# A nanobody against a Lacrimispora recombinase domain

An arginine marked the binding site, a positive charge on a helix that also carried acidic and hydrophobic side chains, with a loop and a strand alongside. The target was a resolvase/invertase-type recombinase catalytic domain-containing protein from Lacrimispora, possibly represented here by just one domain. The binder was a nanobody of 114 residues, numbered sequentially rather than by an antibody scheme. All structures and all gains or losses in binding were computed, and none was checked by experiment.

Target sequence: MKTDNKKSVSRNAWIYCRVASNENNSIEMQRDRLIRFANERGFNIAGISQDIGSGLDFSRKGLAETKKAVCSKNADVVLVFNVSRIGRDTLKTTAYMKELNTLGAEFLSPTDGTIDIDFLEDAISRYYIKELS

Starting nanobody: QVQLVESGGGLVQVGGSLRLSCVVSGSNERMAYMGWYRQAPGKRREMVADIFNGGFTNYAGSVKGRFTISRDNAKKTSYLQMNNVKPEDTGVYYCRLIVGESYWGQGTQVTVSS

This is the structural model for those sequences.
């Protein structure tokens, strides 16, 4: 697995933010933290998308915009504050991240570092196999 | 020491145009984010437009189609072109920069008169 230090220069990042409700400028605070994180890592910020809404709703416009940016190769890193910003449904969240990872994007978080999507996917698979057996 | 100096504010008639400039000094880092905010009397400071180091821009709905943000990295300058100004555009306009920290300018007054 590559580290941020090997490829951080010249990488194009897409910032994704989500809050359930925008109380006390909570989405602006999340965005500003991610902007600082991107600058710390020397990323070019290719864009930002954001949603105000439930983490259970995967039809969110911001998630679609993020996917579009990855599909079009405008970004090869997606920045989120943590995994729960993407979603609150473990299976759907992992599936979304795996899809974008297959398209060439890495997920990074200022709190969690590089998100190991294969590890999460394997853990989910072992859980479901155990539940069915 | 990072400093942001706004210029270009003043009195402008309804329907007219004005160009604001914000020059950054004291930083040799890449400017990840440059933005323009405004505050009208009795109101909260609001984002007007911003631009990221990758060129992506955002606009408040109230100014979309009338205002244009741009940046000149060589001059470390952000511009806000204000066209077809309205009385509602009156306020103090602040430049904002995000690098490792967030910085604000002192503000420049824009007054739209009939």
């Amino acid at each position: 697995m590559k580290t941020d230090n090997k490829k951080s220069v010249s990488r194009n990042a897409w910032i994704y933010c989500r809050v359930a409700s925008n109380e006390n400028n909570s989405i602006e605070m999340q965005r500003d933290r991610l902007i600082r994180f991107a600058n710390e890592r020397g990323f070019n910020i290719a864009g930002i998308s954001q949603d105000i809404g439930s983490g259970l709703d995967f039809s969110r416009k911001g998630l679609a915009e993020t996917k579009k940016a990855v599909c079009s190769k405008n970004a090869d890193v997606v920045l989120v504050f943590n995994v729960s910003r993407i979603g609150r449904d473990t299976l759907k969240t992992t599936a979304y991240m795996k899809e974008l990872n297959t398209l060439g994007a890495e997920f990074l978080s200022p709190t969690d570092g590089t998100i190991d999507i294969d590890f999460l996917e394997d853990a989910i698979s072992r859980y479901y196999i155990k539940e069915l057996s | 020491q990072v400093q942001l100096v706004e210029s270009g504010g003043g009195l402008v008639q309804v329907g007219g145009s004005l160009r604001l400039s914000c020059v950054v000094s004291g930083s040799n880092e890449r400017m990840a984010y440059m933005g323009w905010y405004r505050q009208a009397p009795g109101k909260r400071r609001e984002m007007v437009a911003d631009i990221f180091n990758g060129g992506f821009t955002n606009y408040a709905g109230s100014v979309k189609g009338r205002f244009t943000i741009s940046r000149d990295n060589a001059k470390k300058t952000s511009y806000l072109q204000m066209n077809n100004v309205k009385p509602e555009d009156t306020g103090v306009y602040y430049c904002r920069l995000i690098v490792g920290e967030s910085y604000w300018g002192q503000g420049t007054q824009v007054t739209v008169s009939s």

The arginine, target Arg31, shared its helix with Asp32, Ile35, Arg36 and Asn39. The loop ran from Gly42 to Ala46, and Gly47, Ile48 and Trp14 lay in strands. The nanobody's CDR1 and CDR3 loops faced mainly the helix, while CDR2 extended along the loop and strand. Each substitution was made in the current lead, the best design up to that point, and compared with it.

## Round 1: A32P

Binder Ala32, in CDR1, rested against target Asn39. With proline in its place, the design was predicted to bind better and became the current lead. Pro32 touched target Ile35 as well as Asn39, and the adjacent binder Tyr33 gained packing against target Arg31. The ring probably supplied extra nonpolar surface while restraining the loop backbone.

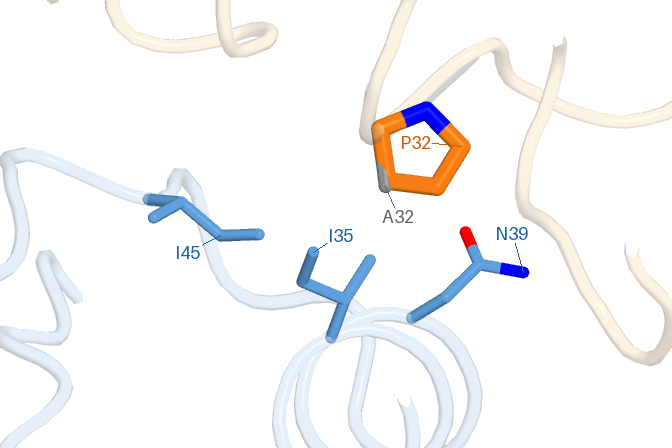
A32P beside target Ile35, Asn39 and Ile45, with the old side chain in gray, the new one in orange and target residues in blue. The close-ups each come from a single predicted structure, whose polar contacts are dashed; some don't hold up in repeat predictions, and the text doesn't count them.

## Round 2: G100S

Gly100 in the binder's CDR3 only grazed target Arg36 and Asn39. Serine here was predicted to improve binding, and it was carried forward. Its contact was just as faint, and binder Arg30 lost hydrogen bonds to target Asn44 and the Gly42 backbone. The contacts did not explain the gain, although replacing glycine can make a loop less flexible.

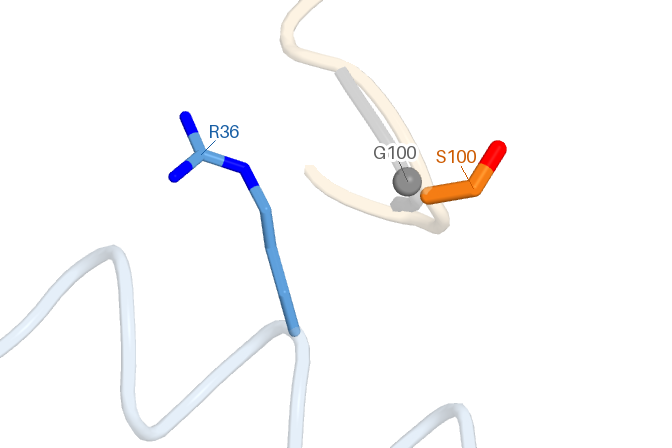
G100S near target Arg36.

## Round 3: F56Q

The ring of binder Phe56, in CDR2, lay across target Trp14, Ala46, Gly47 and Ile48. A glutamine variant ranked about level with the current lead, which was retained. Gln56 gave up Trp14 and Ala46 but still packed against Gly47 and Ile48, and it formed a hydrogen bond to the Ile48 backbone. That bond to the strand may have compensated for the lost aromatic surface.

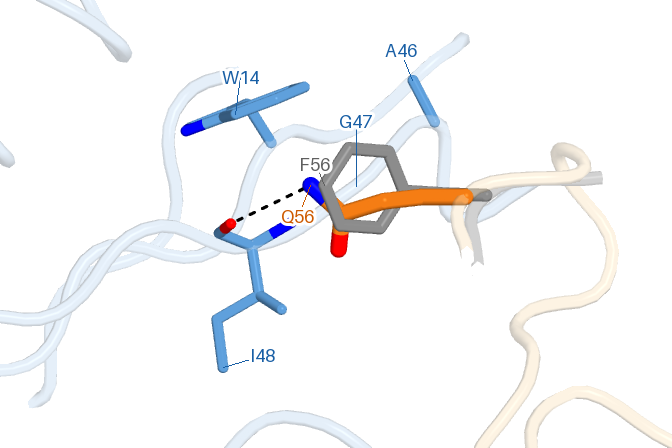
F56Q with target Trp14, Ala46, Gly47 and Ile48.

## Round 4: Y33I

Isoleucine replaced binder Tyr33, the CDR1 residue that lay against target Arg31 and Ile35. The variant ranked far lower and was discarded. No reliable binding arrangement emerged, so its contacts could not be described. A flat aromatic ring can accommodate both an arginine and an aliphatic neighbor, something a shorter, branched side chain probably could not do.

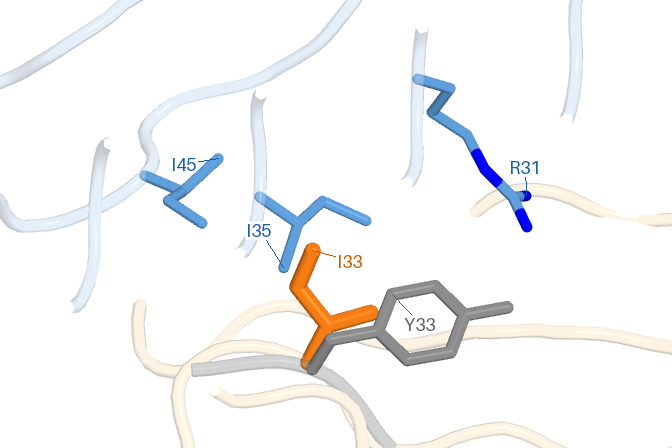
Y33I, superimposed on the earlier design's pose, with target Arg31, Ile35 and Ile45.

## Round 5: F56L

Leucine was tried at binder position 56, where phenylalanine covered target Trp14 and the stretch from Ala46 to Ile48. The design was predicted to bind far worse, and phenylalanine stayed. Leu56 touched only Gly47. It apparently lacked the ring's reach and, unlike glutamine, had no polar group with which to hold the Ile48 backbone.

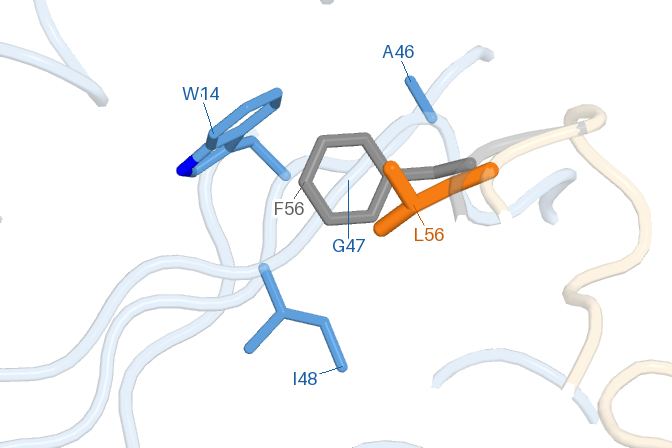
F56L facing target Trp14, Ala46, Gly47 and Ile48.

## Round 6: Y33R

Binder Tyr33, packed against target Arg31 and Ile35, was exchanged for arginine. By the score, this design was greatly inferior to the current lead. The model could not place it on the target with confidence. Besides removing the ring, the substitution would have put a positive charge near Arg31, a plausible additional cost.

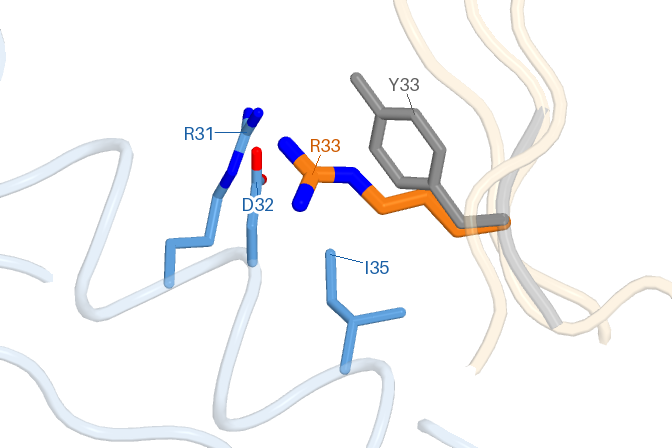
Y33R, overlaid on the earlier design's pose, with target Arg31, Asp32 and Ile35.

## Round 7: I98V

In CDR3, binder Ile98 leaned on target Asp32 and Ile35. Shortening it to valine left predicted binding essentially unchanged, and isoleucine was kept. Val98 touched the same residues, suggesting that a compact, branched hydrophobic group sufficed and that isoleucine's extra carbon added little.

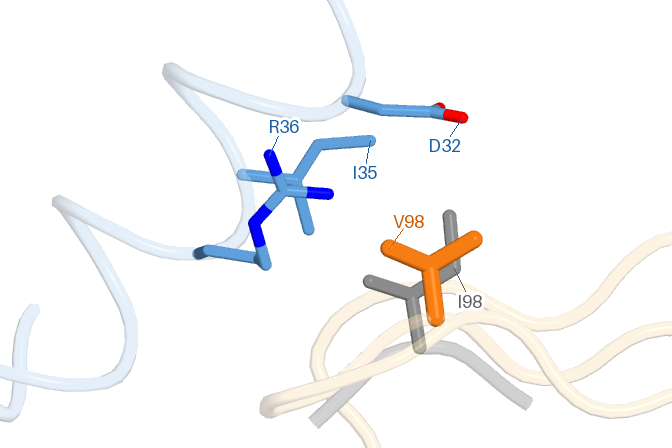
I98V against target Asp32, Ile35 and Arg36.

## Round 8: I98R

Arginine next took the place of binder Ile98 at its contact with target Asp32 and Ile35. The substitution was predicted to impair binding severely and was dropped. The resulting complex was too uncertain to interpret. Although Asp32 offered a negative charge, a long cationic side chain probably fitted poorly against Ile35, with target Arg31 and Arg36 also nearby.

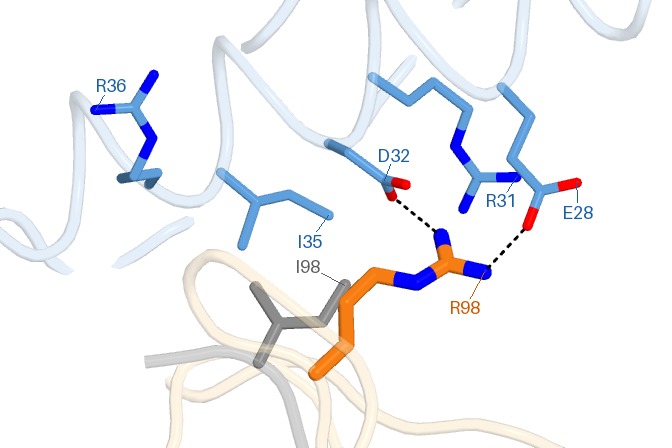
I98R among target Glu28, Arg31, Asp32, Ile35 and Arg36.

## Round 9: F56I

Binder Phe56, which spanned target Trp14, Ala46, Gly47 and Ile48, was changed to isoleucine. This design ranked far below the current lead. Ile56 kept Ala46 and Gly47 but reached neither Trp14 nor Ile48. Both aliphatic replacements had lost Ile48, whereas phenylalanine and glutamine engaged it, so reaching that residue seemed to matter more than hydrophobicity alone.

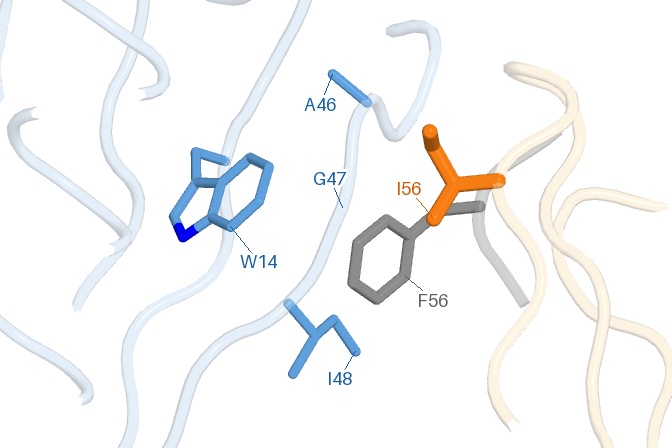
F56I alongside target Trp14, Ala46, Gly47 and Ile48.

## Round 10: Y33N

Asparagine was substituted for binder Tyr33, the ring adjoining target Arg31 and Ile35. Much worse binding was predicted, and the tyrosine remained. Asn33 formed a hydrogen bond to target Asn39, as did the backbone of binder Val99. However, binder Pro32 lost its packing on Asn39, binder Ile98 left target Asp32, and the backbone hydrogen bond between binder Gly54 and target Ile45 disappeared. Losses in all three CDRs suggested that the ring helped seat the whole nanobody.

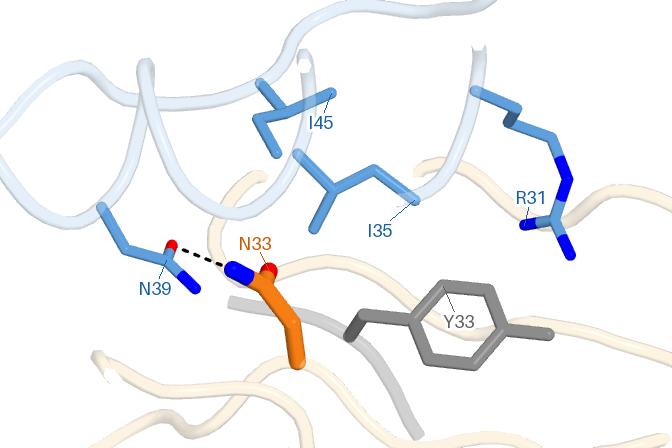
Y33N with target Arg31, Ile35, Asn39 and Ile45.

## Round 11: R30S

In the current lead, binder Arg30 of CDR1 made a hydrogen bond to target Asn39. Its replacement by serine was neither clearly superior nor inferior by the score, so arginine was retained. Ser30 merely brushed Asn39. The lost bond was probably worth little, as is common where water competes for a flexible side chain.

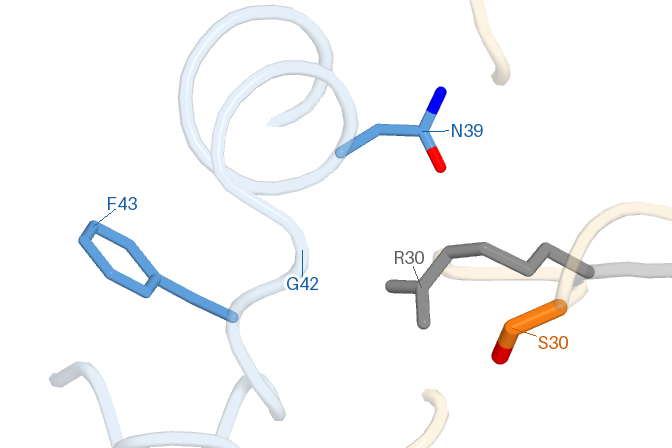
R30S near target Asn39, Gly42 and Phe43.

## Round 12: D50R

Binder Asp50, in CDR2, formed a salt bridge with target Arg31. Reversing its charge with arginine gave a design that ranked far lower and was set aside. No dependable pose was found. The likely cause was the exchange of an attractive ion pair for a repulsive one, although the added bulk could also have contributed.

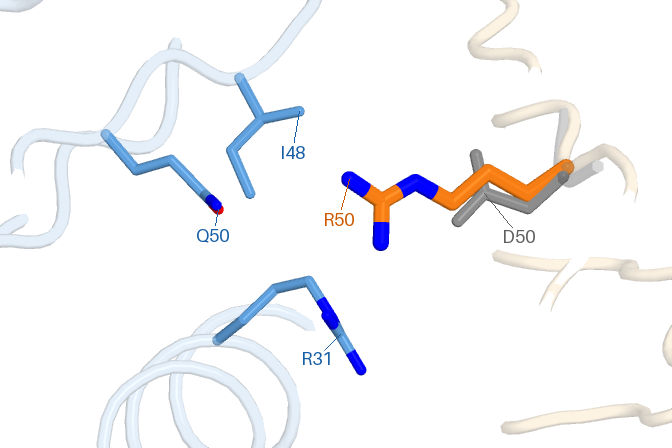
D50R with target Arg31, Ile48 and Gln50.

## Round 13: P32W

Tryptophan was introduced in place of binder Pro32, which sat against target Asn39. The variant was predicted to bind much worse than the current lead, and its placement on the target was uncertain. A space that had accepted alanine and proline was probably too tight for an indole ring, and proline's backbone restraint was lost as well.

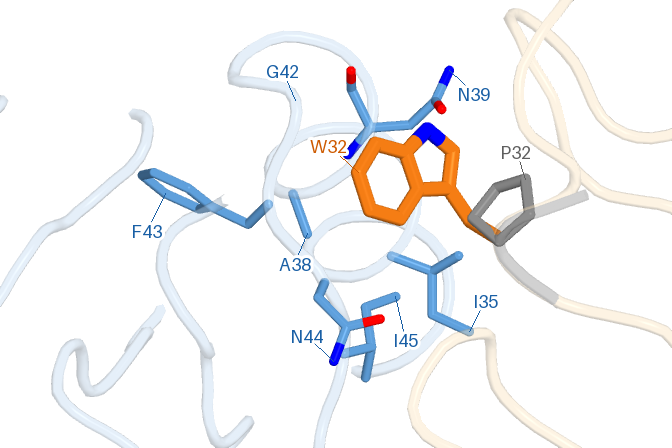
P32W, placed on the earlier design's pose, with target Ile35, Ala38, Asn39 and Gly42 through Ile45.

## Round 14: S102P

Binder Ser102 in CDR3 had no persistent contact with the target. Proline at this position was predicted to impair binding and was not adopted. It made no lasting contact either, leaving the result without a direct explanation at the interface. Its restricted backbone may have disturbed the shape of CDR3.

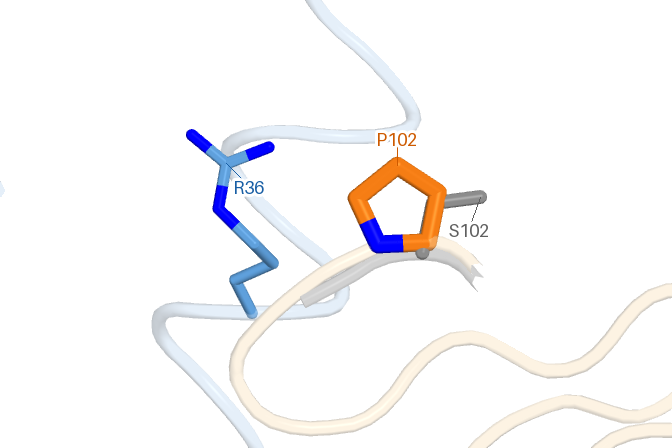
S102P shown with target Arg36.

## Round 15: R96N

Binder Arg96, also in CDR3, formed salt bridges with target Glu28 and Asp32 while lying close to the like charge of target Arg31. The asparagine variant was inferior by the score, so arginine stayed. Asn96 had no stable target contact, and binder Tyr33 lost its packing on Arg31. Attraction to the acidic residues had apparently outweighed any repulsion from the neighboring arginine.

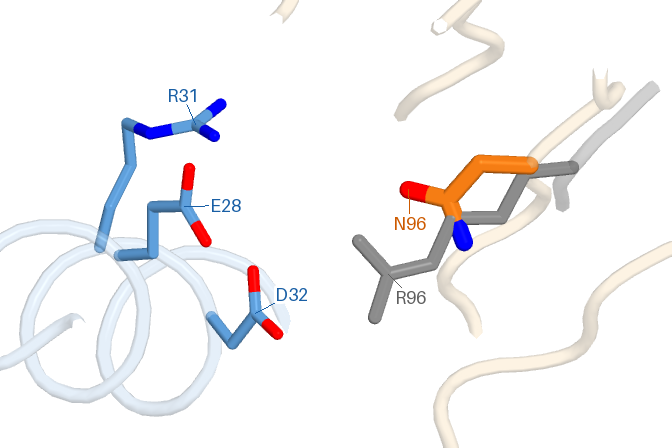
R96N opposite target Glu28, Arg31 and Asp32.

## Round 16: V99S

Val99 in the binder's CDR3 made only glancing contact with target Arg36 and Asn39. With serine there, the design ranked higher and became the current lead. Ser99 touched the same residues just as lightly, so no new interaction accounted for the improvement. A small polar group may simply have suited this polar margin better.

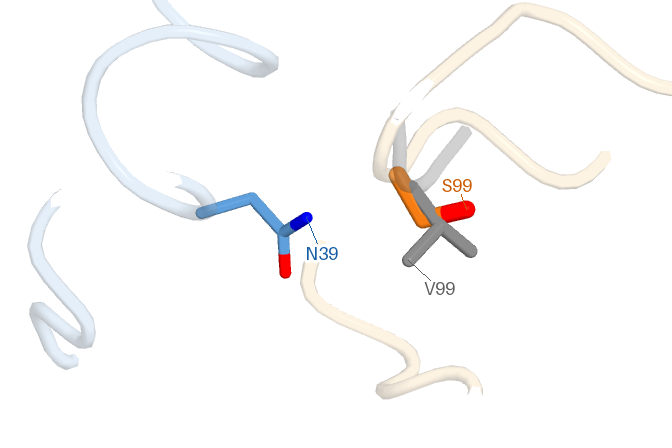
V99S beside target Asn39.

## Round 17: S99Y

Binder Ser99, at the fringe of target Arg36 and Asn39, was enlarged to tyrosine. Predicted binding was severely impaired, and serine was kept. Tyr99 packed against Asn39 and bonded to it through its own backbone. Elsewhere, binder Pro32 lost target Ile35, binder Asn53 lost its hydrogen bond to the target Phe43 backbone, and binder Phe56 lost target Ala46. The bulky ring probably gained its local contacts by shifting the rest of the interface.

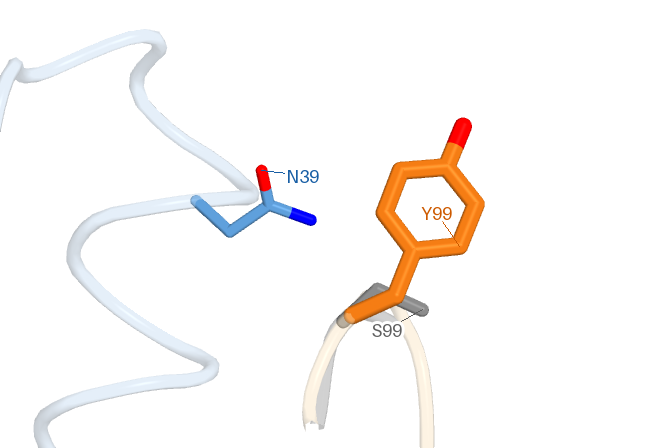
S99Y beside target Asn39.

## The final design: A32P/V99S/G100S

The best design was the lead from round 16, which carried A32P/V99S/G100S. It was predicted to bind far better than the starting nanobody, and its interface was modelled with confidence.

Final nanobody: QVQLVESGGGLVQVGGSLRLSCVVSGSNERMPYMGWYRQAPGKRREMVADIFNGGFTNYAGSVKGRFTISRDNAKKTSYLQMNNVKPEDTGVYYCRLISSESYWGQGTQVTVSS

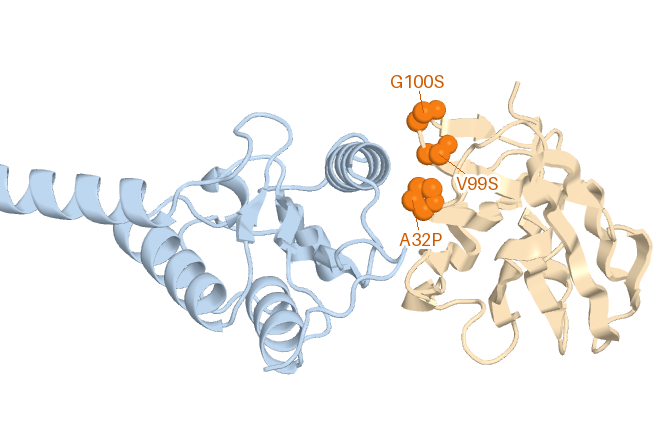
The whole final complex, with the target in pale blue, the binder in pale orange and side chains that differ from the start as orange spheres.

## What the target asked of a binder

Along the helix, the predictions favored an acidic residue at binder position 50 to pair with target Arg31, tyrosine at 33 to cover Arg31 and Ile35, and arginine at 96 to meet Asp32. Compact residues completed this face: proline at binder position 32, against target Ile35 and Asn39, and isoleucine or valine at 98.

Along the loop and strand, binder position 56 was best served by a side chain that reached target Ile48, either phenylalanine or glutamine. Binder Phe52 packed against target Ile35, Ile45 and Ile48, Asn53 bonded to the backbone of target Phe43 and Ile45, and Gly54 paired with the Ile45 backbone. These three binder residues were never varied, so their importance could only be inferred from their contacts.

At the margin, the predictions favored serine at binder positions 99 and 100 and accepted either arginine or serine at 30. They disfavored arginine at 33, 50 or 98, large rings at 32 or 99, leucine or isoleucine at 56, and proline at 102. Removing the Tyr33 ring was costly with every replacement tried, even when new hydrogen bonds formed in its absence.